Side-chain chemistry at the surface of a Knr4/Smi1-like protein

An acidic surface interspersed with nonpolar patches sets a binder two competing tasks: covering the greasy groups, and compensating any carboxylate that loses its water in the process. A site on a Knr4/Smi1-like domain-containing protein from Bacillota posed this problem for a 90-residue minibinder. All structures and binding outcomes described here came from computation, not from experiment.

Target sequence: MNKKIGEFIIWANENGWDITPKSGFQLNLDSSILSRYKEIPNEYLDFLSVVEKCMTPNEETWFICENEFNNSSDSAFKWNEYELLSLEAAMDDTIWKSEITAWWDNYLPIVMSVDGGYSFYAIDLTNDKGAIVRGYEPEFEEVDKVANSLEEFLELIMSSSIGFQ

Starting binder: MLRRVLLISVFRKGYLFTILVALREPGASRFEEVDRQYMISPDGPDYEEIGRRVARIYEKYGVDLSKSDVIVLIKPGAPGYLRIVVFYNN

Computed backbone of the complex, before any changes:
């Protein structure tokens, strides 16, 4: 297990998060995810292999885990919900829809939030590979970089430099 | 023909409800925030007041509902969340 991921699991549990580790190191992502995202960073695959569920104490922010990616979660939100909302706003504009899809092909969502509005964190798979970005409504696809890696992102959460409730 | 798109999002943080308004002009590649309103509602969403504010927003941005396509999204797992997407000409 990655040392930083282990530290995060302990920290989250001590800070009242609803975090459930897996009993073993395993990951079985749906083929549609693997075909869409061929170069998922190993540190994120490691996270998904050891964390089954990860939700803030107020239940308004959560990491997207294996069950969410595989559509086997009972969440009202799909793992790509904000992509779907963007596509719906584009209605029948096929050029705009293609731009939305192309954008999301390069940004893998890892955290979803409804706390104070719809927002997310994603891994940049293109311009700054491995970096974590944040997007939020009204224009989800206009993002800001918040960390150089998942490891740094977890450090920022644990130090309260990124605040979740 | 491309139309204007008005996006109205209502979301909650504690007792504070925010009505966020964004507009995409025909041919533009991005939405721009054009209004942001706040209301305090300790007992949950005040849908009558939200409706009144949405109606004033329609008037301000020239929405003629008889000539518009409207999508209303309510997310059951996100209390107090409402998203209205309006496609219209002005």
């Amino acid at each position: 297990m990655n040392k930083k991921i282990g530290e995060f699991i302990i920290w989250a549990n001590e800070n009242g998060w609803d975090i459930t580790p897996k009993s073993g190191f395993q990951l079985n992502l749906d083929s549609s995810i693997l075909s869409r995202y061929k170069e998922i960073p190993n540190e994120y695959l490691d996270f998904l292999s050891v964390v089954e569920k990860c939700m803030t104490p107020n239940e308004e922010t959560w990491f997207i885990c294996e069950n969410e990616f595989n559509n086997s979660s009972d969440s009202a939100f799909k793992w790509n919900e904000y992509e779907l909302l963007s596509l719906e706003a584009a209605m029948d504009d096929t050029i705009w829809k293609s731009e939305i899809t192309a954008w999301w092909d390069n940004y893998l969502p890892i955290v979803m939030s409804v706390d104070g509005g719809y927002s997310f964190y994603a891994i940049d798979l293109t311009n700054d590979k491995g970096a974590i970005v944040r997007g939020y409504e009204p224009e989800f696809e206009e993002v800001d970089k918040v960390a150089n890696s998942l490891e740094e992102f977890l450090e920022l959460i644990m130090s309260s430099s990124i605040g979740f409730q | 023909m491309l139309r204007r798109v008005l996006l109205i999002s209502v979301f909650r943080k504690g007792y504070l409800f925010t009505i966020l308004v964004a507009l995409r002009e025909p041919g533009a590649s991005r939405f721009e925030e054009v209004d942001r309103q706040y209301m305090i509602s300790p007992d949950g969403p005040d849908y009558e007041e939200i409706g009144r504010r949405v109606a004033r927003i329609y008037e301000k941005y020239g929405v003629d509902l008889s000539k518009s396509d409207v999508i209303v999204l309510i997310k059951p797992g996100a209390p107090g969340y409402l998203r209205i997407v309006v496609f219209y000409n002005n």

Each variant was built on the current lead, initially the starting binder, and compared with it. Substituted residues always belong to the binder.

Variant 1 combined Val5 to Ile with Phe11 to Arg and underperformed in silico. In the first strand, Val5 had only grazed the target's Ala89 and Trp96, while Phe11 had rested on its Gly116 and Gly117. Glycines leave backbone exposed for a flat ring to cover, a role that arginine may have filled poorly. However, the variant could not be placed reliably, and neither substitution was tested alone.

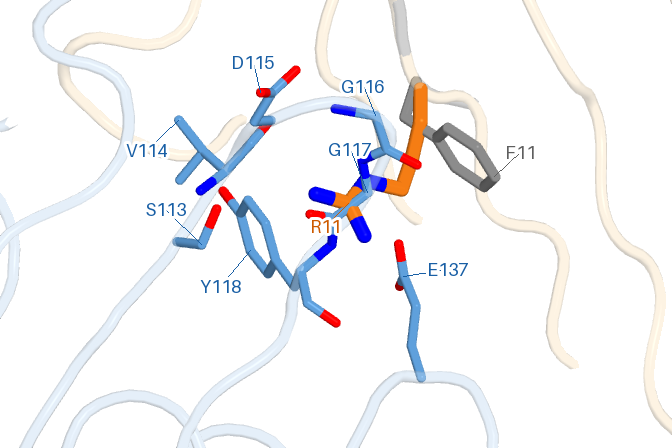
Phe11 to Arg, overlaid on the earlier pose near target Gly116, Gly117 and Glu137, with the old side chain gray, the new one orange and target residues blue. These views use one predicted model apiece and draw its polar contacts as dashes; some don't hold up in repeat predictions, and the text doesn't count them.

Variant 2 made the substitutions Phe11 to Met and Arg24 to Phe, and predicted binding was weaker. Methionine removed the ring from the glycine patch, and phenylalanine replaced a second-strand arginine that had lain against target Trp96. Either loss could have mattered; the new binding geometry was uncertain.

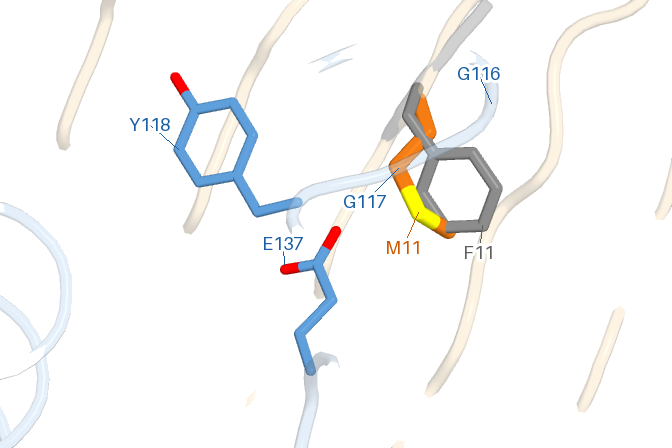
Phe11 to Met, overlaid on the earlier pose beside target Gly116, Gly117 and Tyr118.

Arg12 to Lys and Arg24 to Gln together gave variant 3, which underperformed in silico. Arg12 had merely brushed target Gly116. Glutamine could not offer the cation–π attraction that Arg24 might have had with the target's Trp96, but without a dependable pose this remained conjecture.

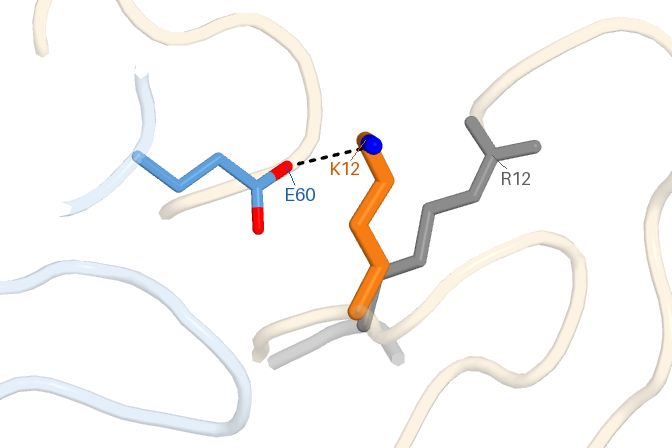
Arg12 to Lys, with target Glu60.

Variant 4 carried Tyr81 to Arg alone, and its predicted binding was weaker. This fifth-strand tyrosine had packed against target Tyr118 and Glu137 and hydrogen-bonded to the latter. The arginine variant found no well-defined placement, suggesting that a positive charge could not stand in for the ring, even beside a glutamate.

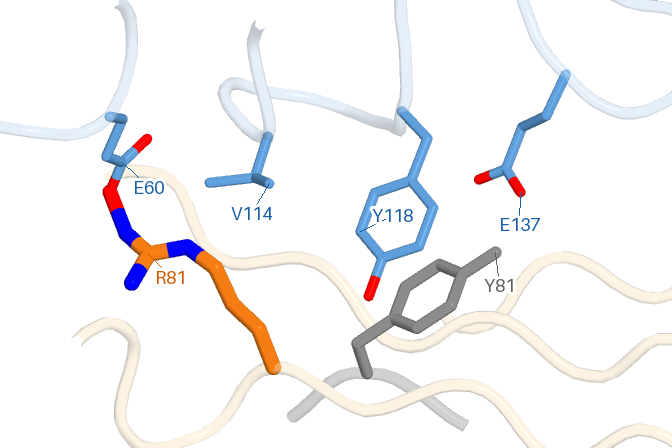
Tyr81 to Arg among target Glu60, Val114, Tyr118 and Glu137.

With Arg3 to Gln and Phe11 to Ile, variant 5 underperformed in silico. Arg3, in a loop, had scarcely reached target Met91. Isoleucine kept position 11 nonpolar, but its branched shape may have covered the target's glycines less well than a ring. The pose was too uncertain to show this.

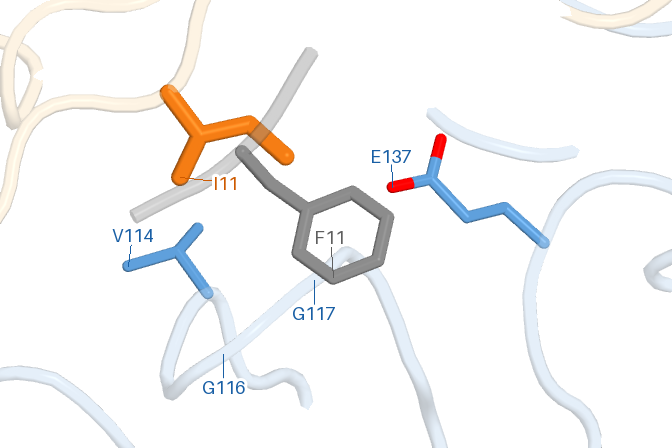
Phe11 to Ile near target Val114, Gly116, Gly117 and Glu137.

Variant 6 paired Phe31 to Arg with Val85 to Leu, and predicted binding was weaker. The loop residue Phe31 had packed on target Trp96 and made a backbone hydrogen bond to Glu139, while Val85, in the fifth strand, had met target Ala89. Lost aromatic packing or crowding by leucine could explain the result, though no reliable complex emerged.

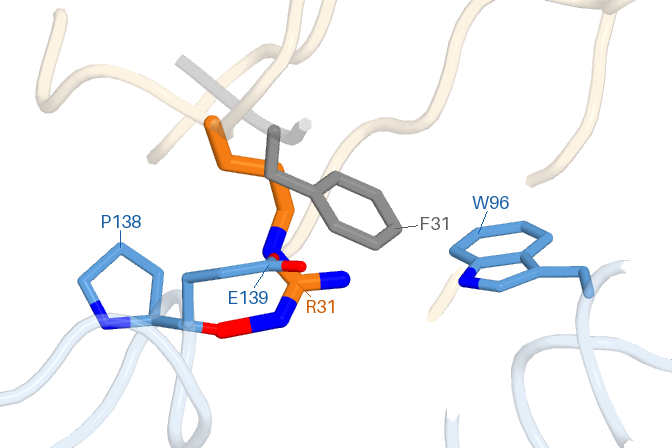
Phe31 to Arg beside target Trp96, Pro138 and Glu139.

Ser29 to Asn, in variant 7, outperformed the current lead in silico by a wide margin. The loop serine had hardly contacted target Glu139, whereas the longer asparagine lay against target Trp96. Elsewhere, binder Arg12 gained a backbone-to-backbone hydrogen bond with Gly116, Leu20 reached Glu137, and Lys75 switched its salt bridge from Glu81 to Glu88. The benefit may therefore have come partly from a resettling of the whole interface. This variant became the current lead.

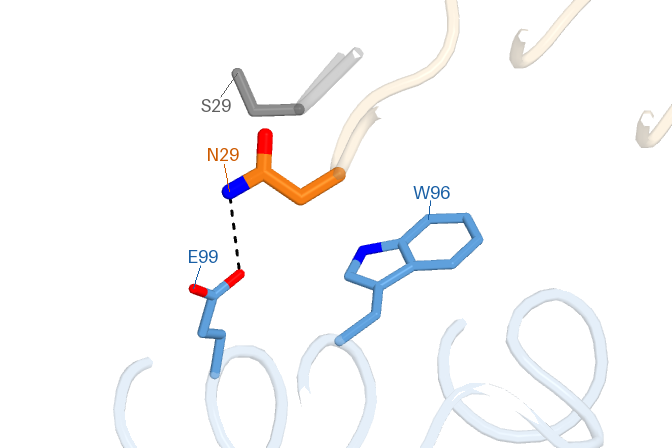
Ser29 to Asn near target Trp96 and Glu99.

Variant 8 introduced Arg3 to Tyr, and predicted binding was much weaker. Neither side chain held a steady contact with the target. Binder Lys75 lost its salt bridge to Glu88 and Ala78 left Val114, but other contacts formed, so the interface offered no clear explanation for so large a decline.

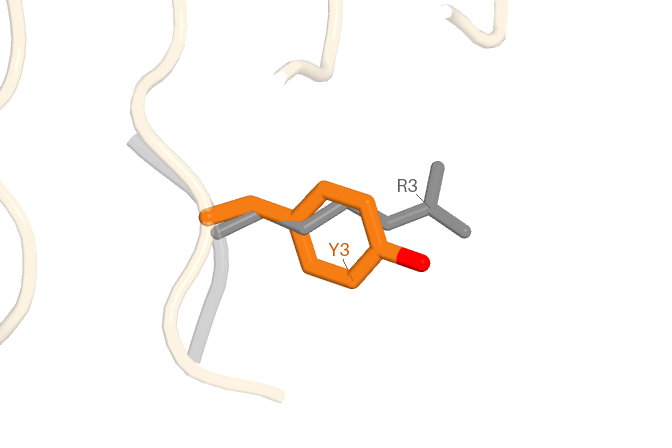
Arg3 to Tyr, with no target residue close enough to draw.

Leu7 to His and Phe31 to Gln made variant 9, which greatly underperformed in silico. In the current lead, Leu7 of the first strand touched target Pro138, and Phe31 packed against Ala89, Trp96 and Pro138. Both substitutions brought polar groups to this nonpolar patch, a plausible reason why no convincing pose was found.

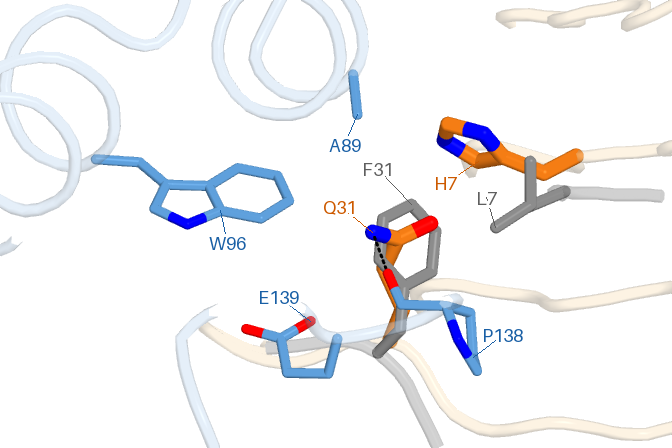
Phe31 to Gln and Leu7 to His, with target Ala89, Trp96, Pro138 and Glu139.

Variant 10 joined Arg3 to Tyr with Phe31 to Trp, and predicted binding was stronger. Tyr3 now reached target Met91. Trp31 packed against Ala89, Pro138 and Glu139, kept the backbone bond to Glu139, and added a hydrogen bond to the Pro138 backbone, which a phenylalanine ring cannot donate. It no longer touched target Trp96, but binder Met1 did. Since Tyr3 alone had fared badly, tryptophan was the likelier source of the gain, although the two may have cooperated. Both passed into the new current lead.

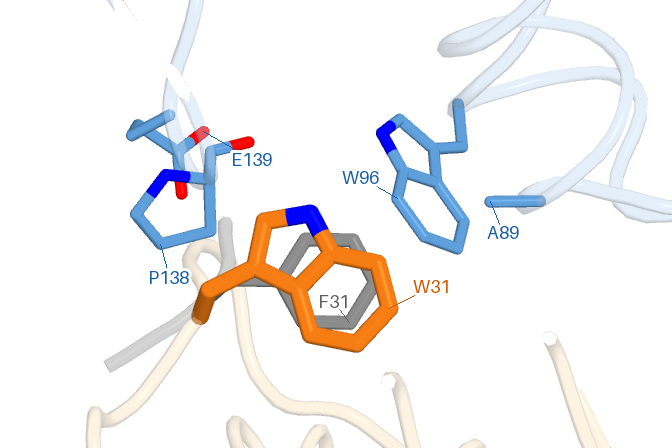
Phe31 to Trp among target Ala89, Trp96, Pro138 and Glu139.

Variant 11, with Phe11 to Tyr and Arg30 to Lys, outperformed the current lead in silico. Tyr11 kept a ring on the target's two glycines, extended to Tyr118 and hydrogen-bonded to Glu137. In the loop, Lys30 preserved arginine's salt bridge to target Glu142. Binder Arg83 also gained a salt bridge to Glu88, while Tyr3 left Met91 and Trp31 lost its bond to Pro138. The added hydroxyl offered an attractive explanation, but its effect was not isolated. Both substitutions were carried forward.

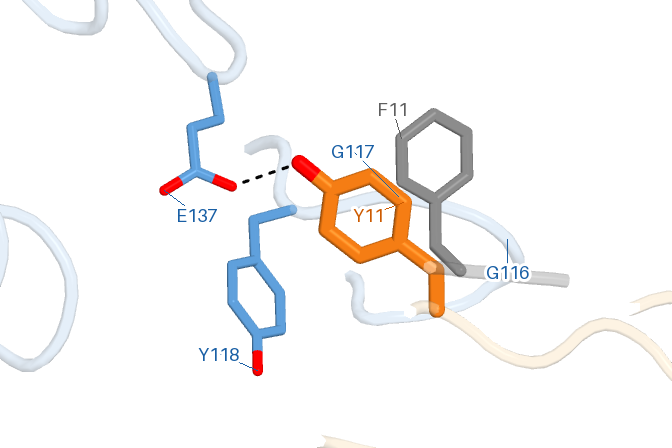
Phe11 to Tyr beside target Gly116, Gly117, Tyr118 and Glu137.

For variant 12, Arg12 to Lys with Trp31 to Tyr, predicted binding was far weaker. Arg12 had bonded through its backbone to target Gly116, and Trp31 had by now spanned Ala89, Trp96, Pro138 and Glu139. A smaller ring may have covered that patch less well, but the variant had no trustworthy pose and the lysine could equally have been responsible.

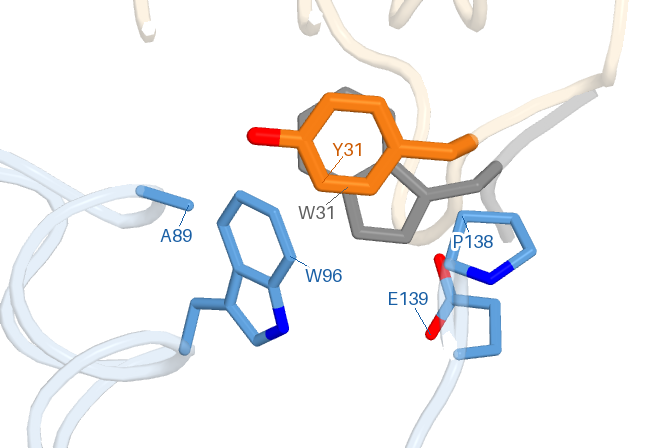
Trp31 to Tyr, with target Ala89, Trp96, Pro138 and Glu139.

Phe87 to Val, in variant 13, underperformed in silico. The fifth-strand phenylalanine had covered target Ala89 and Met91, whereas valine reached only Met91. Binder Tyr11 also lost its contacts with Tyr118 and Glu137, suggesting that reduced bulk here shifted the fit elsewhere.

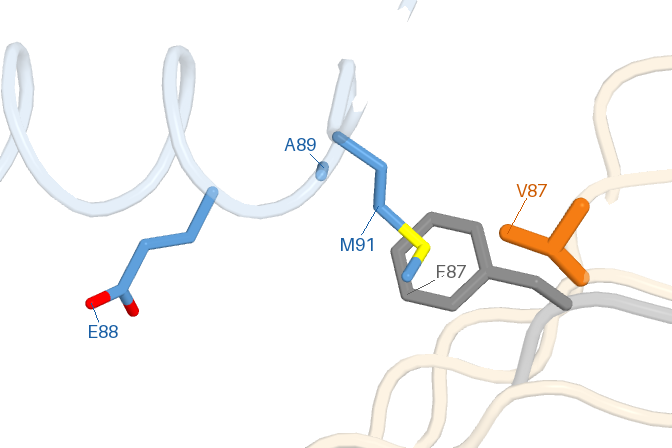
Phe87 to Val near target Glu88, Ala89 and Met91.

Variant 14 carried Arg83 to Lys, and predicted binding was much weaker. From the fifth strand, Arg83 had packed on target Leu85 and formed salt bridges to both Glu88 and Glu137. Lysine retained the charge, yet the binder's placement became uncertain. Arginine's broad guanidinium group was probably better able to engage two carboxylates at once.

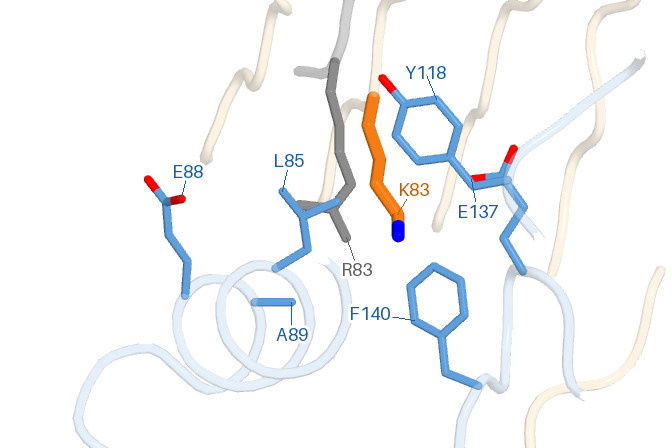
Arg83 to Lys among target Leu85, Glu88, Tyr118 and Glu137.

Variant 15, Arg12 to Gln, underperformed heavily in silico. The backbone hydrogen bond to target Gly116 gave way to a glancing contact, and the neighboring Tyr11 left target Tyr118. Glutamine has the same backbone groups, so the effect was presumably indirect, perhaps through strand positioning or lost charge near an acidic surface.

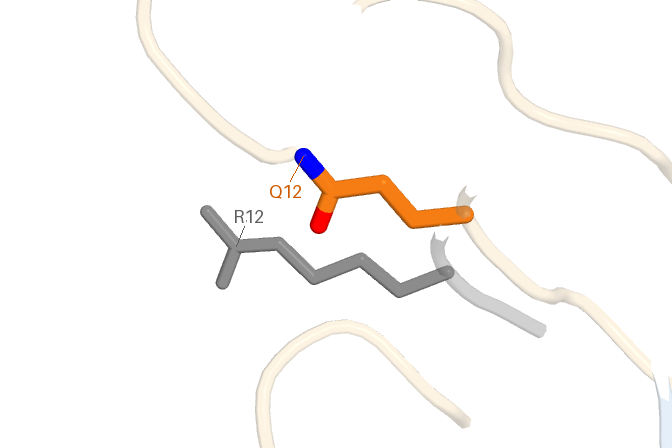
Arg12 to Gln, with no target residue within drawing range.

With Arg83 to Leu, variant 16 had far weaker predicted binding. Leucine might have suited target Leu85, but it could pair with neither Glu88 nor Glu137, and no credible pose resulted. Taken with the lysine variant, this suggested that neither charge nor nonpolar bulk was sufficient alone.

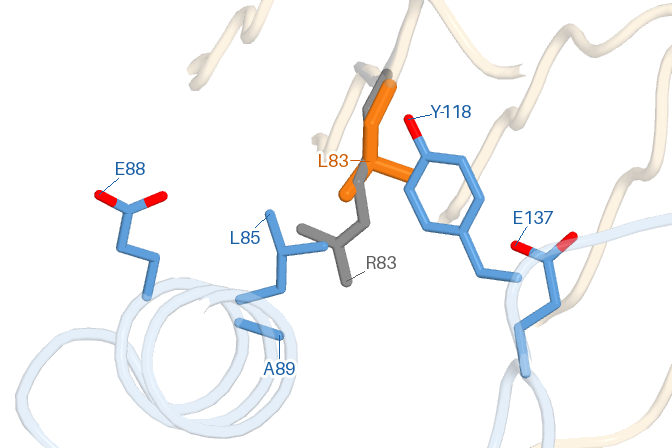
Arg83 to Leu beside target Leu85, Glu88 and Glu137.

Tyr81 to Met gave variant 17, which underperformed in silico. In the current lead, Tyr81 packed against target Phe77, Val114 and Tyr118 and hydrogen-bonded to the Val114 backbone. Methionine kept only the Tyr118 contact. As with arginine earlier, a flexible chain apparently could not replace a ring bearing a hydroxyl.

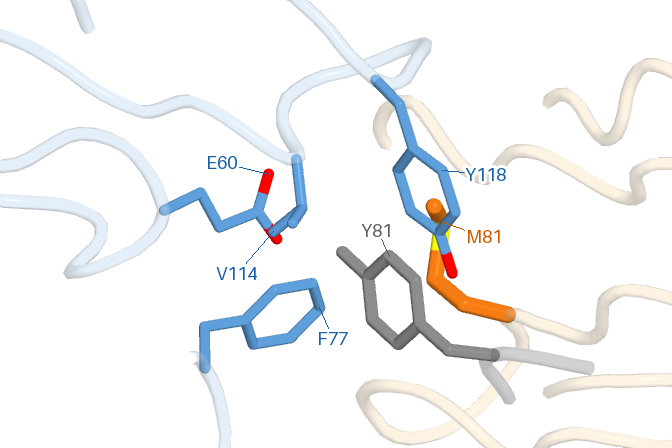
Tyr81 to Met among target Glu60, Phe77, Val114 and Tyr118.

The best design overall was variant 11, which carried Arg3 to Tyr, Phe11 to Tyr, Ser29 to Asn, Arg30 to Lys and Phe31 to Trp. Its interface was modelled with confidence, and its predicted binding was far stronger than that of the starting binder.

Final binder: MLYRVLLISVYRKGYLFTILVALREPGANKWEEVDRQYMISPDGPDYEEIGRRVARIYEKYGVDLSKSDVIVLIKPGAPGYLRIVVFYNN

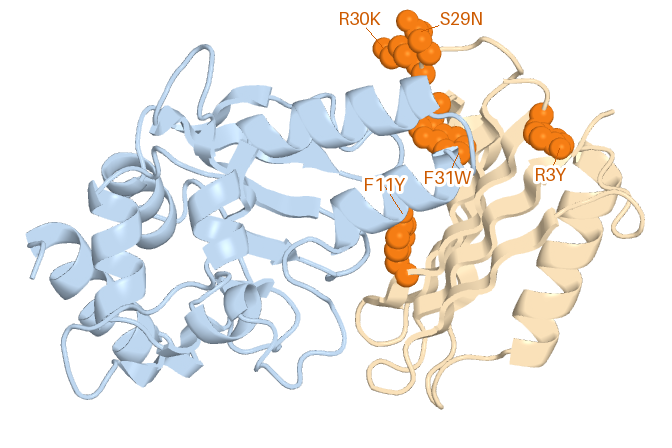
The final complex, with the target pale blue, the binder pale orange and side chains differing from the start as orange spheres.

The predictions favored aromatic rings over the target's nonpolar and glycine patches. These were tyrosine at binder position 11 over Gly116 and Gly117, tryptophan at 31 against Ala89, Trp96 and Pro138, tyrosine at 81 by Phe77, Val114 and Tyr118, and phenylalanine at 87 over Ala89 and Met91. The target's carboxylates were met by binder Arg83, bridging Glu88 and Glu137, with support from Ser9 and Tyr11 at Glu137 and Lys30 at Glu142. Arg12 and Asn29 were also favored, although Asn29 had no notable target contact in the final model.

The predictions argued against trading these rings for aliphatic or charged side chains, though the evidence at positions 11 and 31 came only from paired substitutions. They also argued against replacing Arg12 or Arg83, and at position 83 even a conserved positive charge was not enough.